Nanobody substitutions against a helix-turn-helix protein from Actinomycetota

The starting design was a 117-residue nanobody that sat against a mostly helical surface of its target, a helix-turn-helix protein from Actinomycetota. All structures and binding outcomes described here were computed rather than measured. Numbering is sequential along each chain and follows no antibody scheme.

Target sequence, possibly one domain of the protein: MLTPERWSEFADLLDQTRKTRHLSIRATARLAGVPATTVQGWLDGTHNPSPTSRPQFLRLVSELGLDQKLPPGC

Starting nanobody: EVQLVESGGGLVQPGRSLTLSCAASGSKSSYHLMGWYRQAPGKQRELVAAIWDGITIYADSVKGRFTISRDNAKNSIYLQMNSLRPEDTALYYCARDSSRRRGYRYWGQGTQVTVSS

Predicted starting complex, target first:
Amino acid sequence: MLTPERWSEFADLLDQTRKTRHLSIRATARLAGVPATTVQGWLDGTHNPSPTSRPQFLRLVSELGLDQKLPPGC
Amino acid sequence: EVQLVESGGGLVQPGRSLTLSCAASGSKSSYHLMGWYRQAPGKQRELVAAIWDGITIYADSVKGRFTISRDNAKNSIYLQMNSLRPEDTALYYCARDSSRRRGYRYWGQGTQVTVSS
């Protein structure tokens, strides 16, 4: 289980990775199949994905090539 | 308080190599997300490479040419830059994520890399 600090840093890595792909927040939300506000909440690093949105979060992580290092408990 | 000091920049001919170094002090940085950013004149600062917990990411423009690495004992990261091109000319910054405030990073002063014939 990641500490809040480690989760926040994974969220920042996710945010930087989407930027290397030139993905806006809205484009990232379309990729994940969730509202833009949901992506904003994940990228803020203050909230783990909810159980309901976890499949969409995992899809996003996989699309960005980060699924081998996904924090436990997501 | 984290302080970051970059070094290793210079003037080199196209096709040559440089290694940039970034030493962190003020607090332990060994597990934090760190990265190299660059800014060319008239352009926005862009991520070049980042490293976190063994994961590395690279901008598409540098994949296969640049390698980021970390030495936890020295509290330092490095950027090996091979096959340098004129478009790599920029001021290169080391950064460390604050971990507590989104979008806030500690920044170094930057080291200039100039690639020209």

All three binding loops converged on target E9. In CDR1, H32 and the backbone of L33 hydrogen-bonded to it, the L33 side chain lay against target D12 and L13, and the Y31 backbone bonded to target R6. In CDR2, W52 bonded to target E9 and covered target R6, F10 and L13, while D53 formed a salt bridge with target R6. Binder I55 and I57 also leaned on target L13, and framework Y37 bonded to target Q16.

In CDR3, S99 bonded to target E9, and D97 sat close to the like charges of target E9 and D12. Binder R102 reached the backbone of target L43, and R105 made a salt bridge with target D12. Each trial was built on and compared with the best design so far, the incumbent.

Trial 1 set L33Y+I55L against the incumbent, and the variant was predicted to bind far more weakly. Both original side chains had rested on target L13, and the variant could not be placed reliably. Tyrosine may have been too large for the space at position 33, but the altered branching at position 55 could also have contributed.

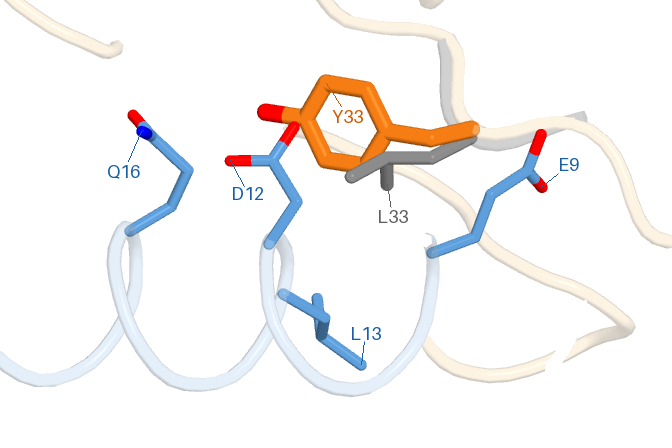
L33Y overlaid on the earlier pose, with the old side chain gray, the new one orange, and target E9, D12, L13 and Q16 blue. In every panel, a dashed line is a polar contact in that particular model; only those that persist from model to model count as bonds in the text.

Trial 2 assessed H32K, whose predicted binding was weaker than the incumbent's. Histidine had lain against target E9 and hydrogen-bonded to it, whereas lysine gave no dependable pose. A positive charge might seem suited to a glutamate, but the ring's shape and bonding geometry probably mattered more.

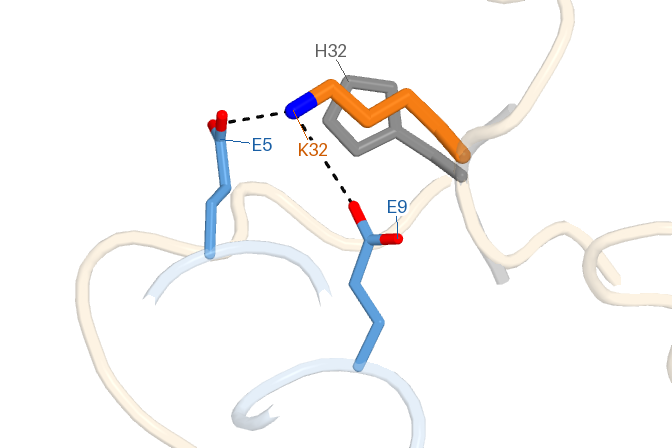
H32K beside target E5 and E9.

In trial 3, S99K rendered the nanobody a far less potent binder in the prediction. Serine had offered target E9 a hydrogen bond from a very short side chain. With lysine the binding mode became uncertain, suggesting that a long side chain fitted poorly here despite its complementary charge.

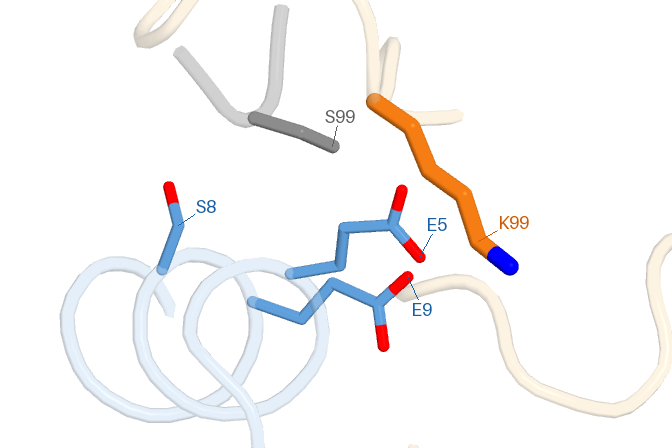
S99K beside target E5, S8 and E9.

Computed binding after L33F, in trial 4, was far weaker. Leucine had fitted against target D12 and L13, with its backbone bonded to target E9, and no trustworthy pose emerged for phenylalanine. Since both are hydrophobic, the ring's size or shape was the likely problem.

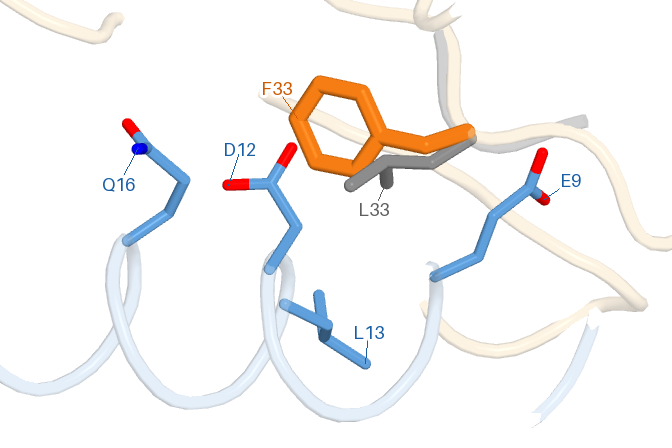
L33F overlaid on the earlier pose, with target E9, D12, L13 and Q16.

Trial 5 introduced Y31W, and predicted affinity was about maintained. The backbone hydrogen bond to target R6 gave way to packing against target E5 and R6, apparently an even trade. The starting design remained the incumbent.

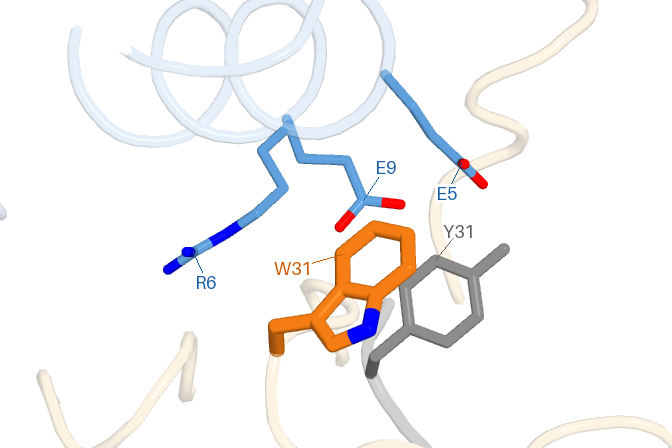
Y31W beside target E5, R6 and E9.

Trial 6 compared L33E+I57Q with the incumbent, and modelled binding was far weaker. Two hydrophobic side chains that had touched target L13 became polar, and the variant had no reliable placement. Glutamate would also have brought negative charge near target E9 and D12, although the pairing left each substitution's share unknown.

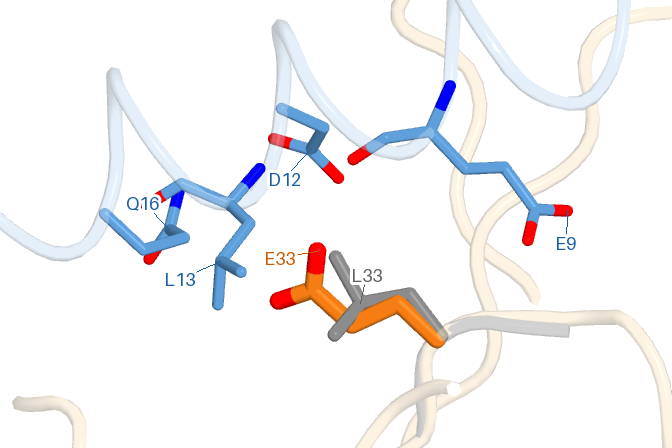
L33E overlaid on the earlier pose, with target E9, D12, L13 and Q16.

Trial 7 examined Y31G, whose predicted binding was stronger than the incumbent's. Glycine only grazed target R6 and E9, and the backbone bond to target R6 was gone, so the contacts did not explain the gain. It may have let the loop settle in a way that neither aromatic residue allowed. Y31G was carried forward.

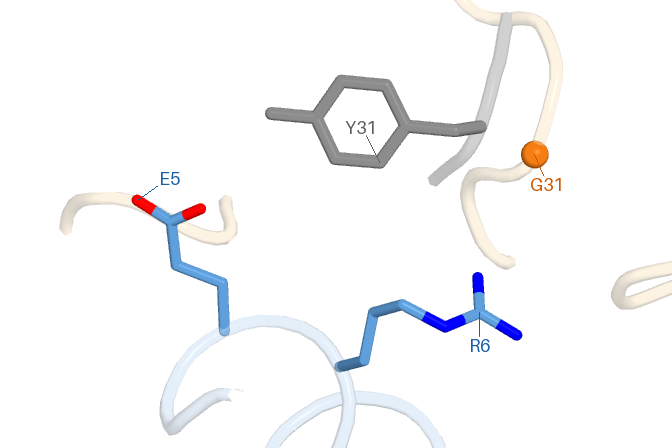
Y31G beside target E5 and R6.

In trial 8, D53S left the nanobody with far lower predicted binding strength. Aspartate had formed the salt bridge with target R6, which neutral serine could not replace, and the pose became uncertain. That charge pair probably helped anchor CDR2.

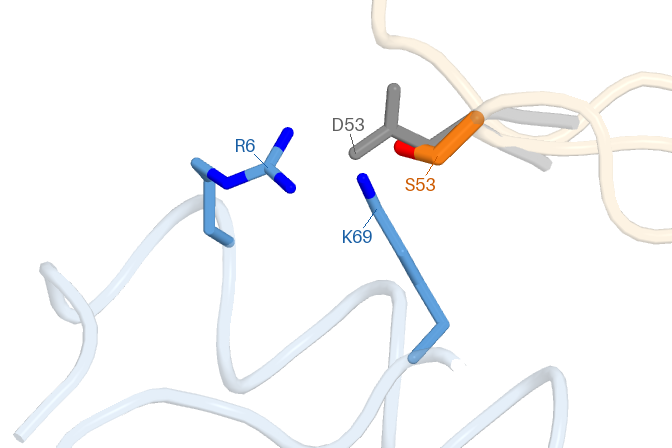
D53S overlaid on the earlier pose, with target R6 and K69.

Binding after L33R+S99H, in trial 9, was expected to be far weaker. Both positions had hydrogen-bonded to target E9, L33 through its backbone, and the variant's contacts could not be assigned with confidence. Larger residues had already fared badly at each position alone, so crowding at either was plausible.

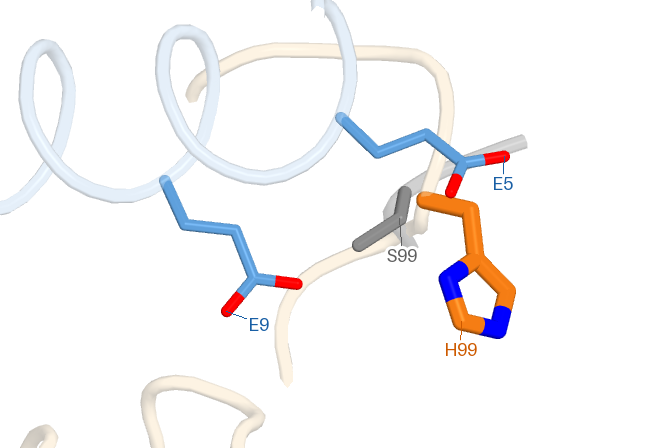
S99H overlaid on the earlier pose, with target E5 and E9.

Trial 10 made W52Y, and computed affinity worsened sharply. Tryptophan had spanned target R6, E9, F10 and L13 while bonding to the glutamate. Tyrosine is also aromatic and can donate a hydrogen bond, yet it gave no convincing pose, which suggested that the site needed the broader indole ring.

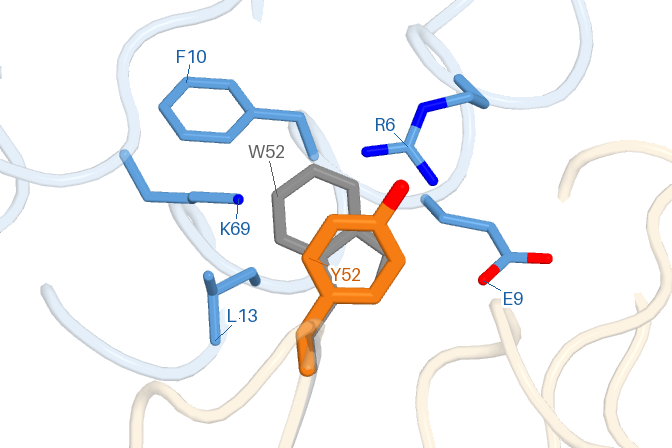
W52Y overlaid on the earlier pose, with target R6, E9, F10, L13 and K69.

Trial 11 put I55L+R102I against the incumbent, and the variant was predicted to bind much more weakly. Binder I55 had rested on target L13 and K69, while R102 by then only brushed target S8, D44 and G45. Without a dependable new pose, altered packing at position 55 could not be separated from the loss of positive charge near an acidic surface.

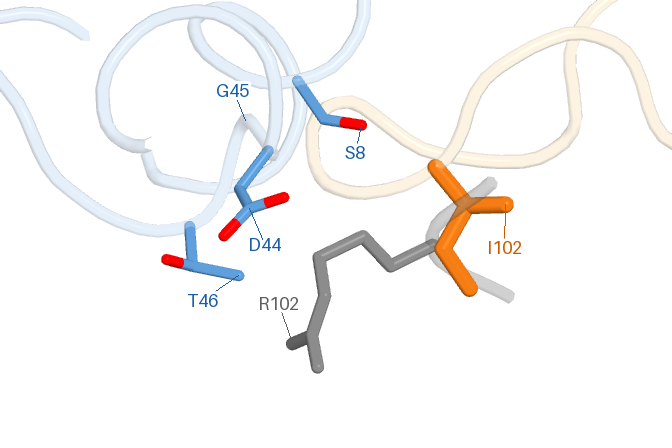
R102I overlaid on the earlier pose, with target S8, D44, G45 and T46.

Trial 12 assessed L33Y+R102K, and its modelled binding fell far below the incumbent's. The variant could not be positioned reliably. Lysine preserved the charge at a lightly engaged position, so suspicion fell on the ring replacing leucine against target E9, D12 and L13. That reading agreed with L33F, though this trial did not isolate it.

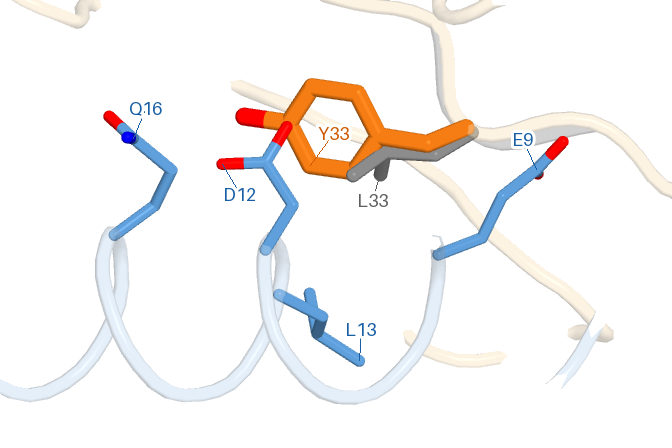
L33Y overlaid on the earlier pose, with target E9, D12, L13 and Q16.

In trial 13, Y58T+A59R made the nanobody a less potent binder in the prediction. Both original residues had skimmed target T20, and neither replacement held a consistent contact. Binder D53 gained packing against target R6, but I55 lost its packing with target L13, as did I57 with target Q16. The cost may therefore have come from disturbing neighbouring CDR2 residues.

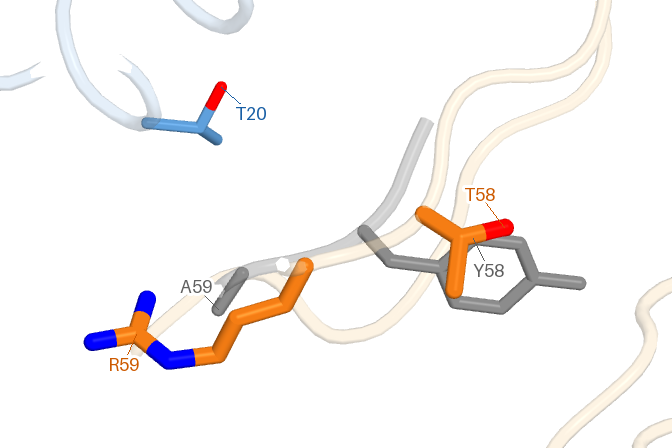
Y58T+A59R beside target T20.

Predicted binding after S99G, in trial 14, was about the same. Serine's bond to target E9 and packing against target E5 gave way to faint contacts with target P4, E5, S8 and E9. Set beside S99K, this suggested that small size mattered more than the hydroxyl. The incumbent kept serine.

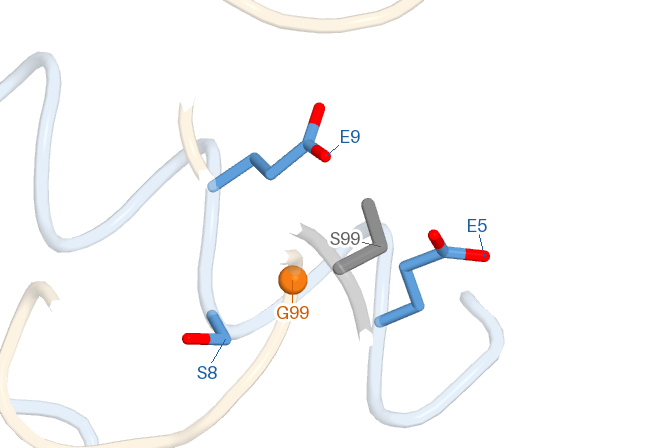
S99G beside target E5, S8 and E9.

Trial 15 introduced R105K, and expected affinity held roughly level. Lysine preserved the salt bridge with target D12, so either positive side chain seemed adequate. Arginine stayed in the incumbent.

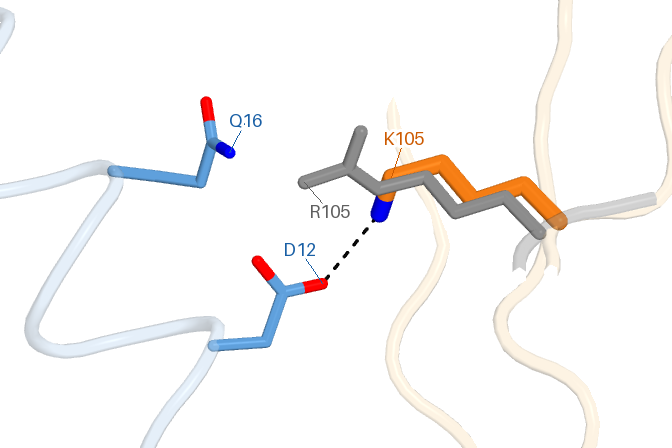
R105K beside target D12 and Q16.

Trial 16 compared Y58W+D97N with the incumbent, and the variant was predicted to bind more tightly. Position 58 still made only glancing contact with target T20. Asparagine at 97 kept the packing against target E9 and D12, removed a negative charge beside them and added a hydrogen bond to the glutamate.

Elsewhere, binder Y37 gained a bond to target Q16, and the T56 backbone gained one to target K69. Binder L33 lost packing against target E9, and W52 lost both its bond to that residue and its packing with target L13. Relief of charge repulsion was a plausible reason for the net gain, but neither substitution was tested alone. Both were carried forward.

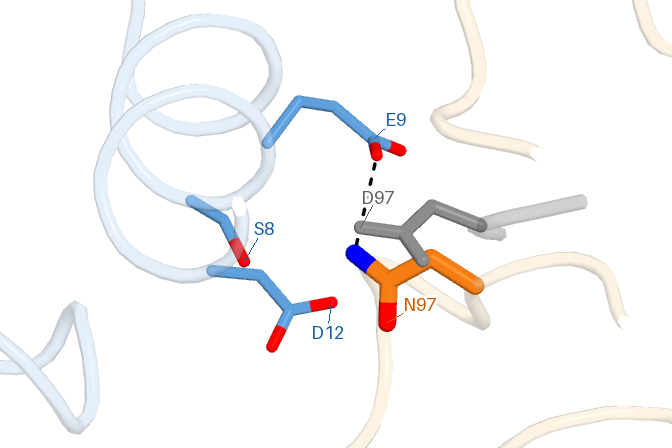
D97N beside target S8, E9 and D12.

Trial 17 examined N97S+R102H, whose computed binding was stronger than that of the new incumbent. Serine kept the bond to target E9 while giving up asparagine's packing. Where arginine had lain against target D44 and T46, histidine hydrogen-bonded to the side chain of target S8 and the backbones of target S8 and L43, and nestled against target S8, A11, D12 and D44.

Binder L47 and R105 also gained packing with target T20 and Q16, respectively, while H32 lost packing with target E9. The compact histidine ring appeared to suit its site, though the smaller residue at 97 may also have helped. Both substitutions were kept.

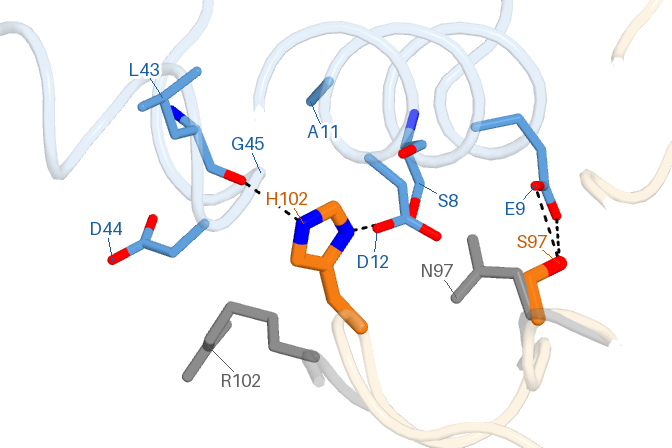
N97S+R102H among target S8, E9, A11, D12, L43, D44 and G45.

In trial 18, L33F+A59Y rendered predicted binding far weaker. Leucine had still been seated against target D12 and L13, whereas alanine had scarcely reached target T20. No reliable pose emerged, as with L33F alone, making the ring at position 33 the likelier cause.

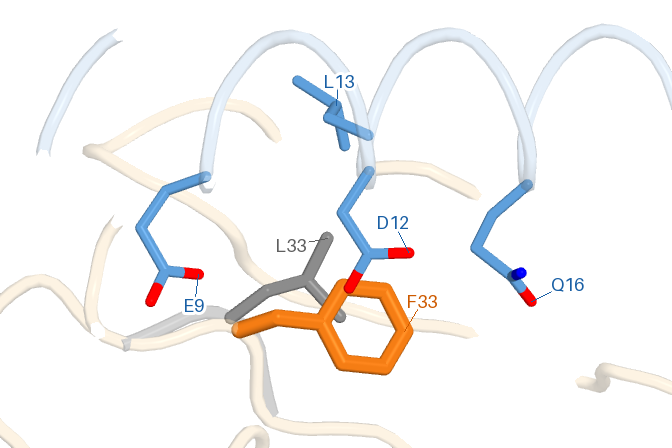
L33F overlaid on the earlier pose, with target E9, D12, L13 and Q16.

The best design overall came from trial 17 and carried Y31G+Y58W+D97S+R102H relative to the start. Its interface was modelled with confidence, and it was predicted to bind far better than the starting design.

Final nanobody: EVQLVESGGGLVQPGRSLTLSCAASGSKSSGHLMGWYRQAPGKQRELVAAIWDGITIWADSVKGRFTISRDNAKNSIYLQMNSLRPEDTALYYCARSSSRRHGYRYWGQGTQVTVSS

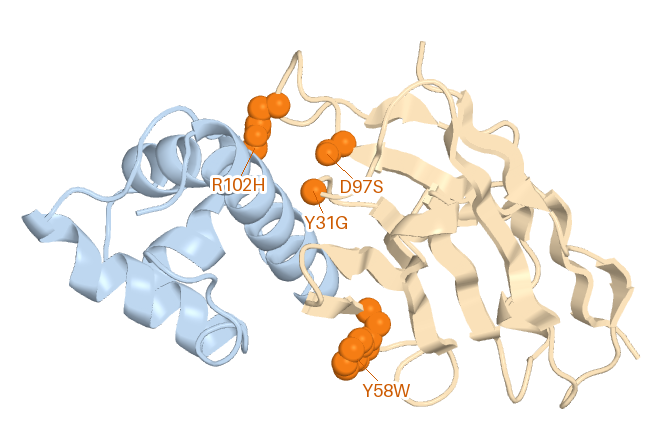
The whole final complex, with the target pale blue, the binder pale orange and the side chains that differ from the start as orange spheres.

For this target, the predictions favored a binder that surrounded target E9 with hydrogen bonds, here from H32, S97 and the L33 backbone. They favored leucine at binder position 33 against target D12 and L13, tryptophan at 52 across target R6, E9 and F10, and aspartate at 53 opposite target R6. Either arginine or lysine served at 105 opposite target D12. Binder I55 and I57 supplied hydrophobic cover for target L13, though they were changed only alongside other residues. Glycine was preferred at 31, and paired substitutions supported a neutral polar residue at 97 and histidine at 102.

The predictions disfavored aromatic or charged replacements at binder position 33, although only phenylalanine was tested alone. They also argued against a smaller ring at 52, loss of the acid at 53, and lysine at 32 or 99, the latter position doing about equally well with serine or glycine. Around the target's acidic helix, compact side chains that fitted the surface were favored over simply adding positive charge.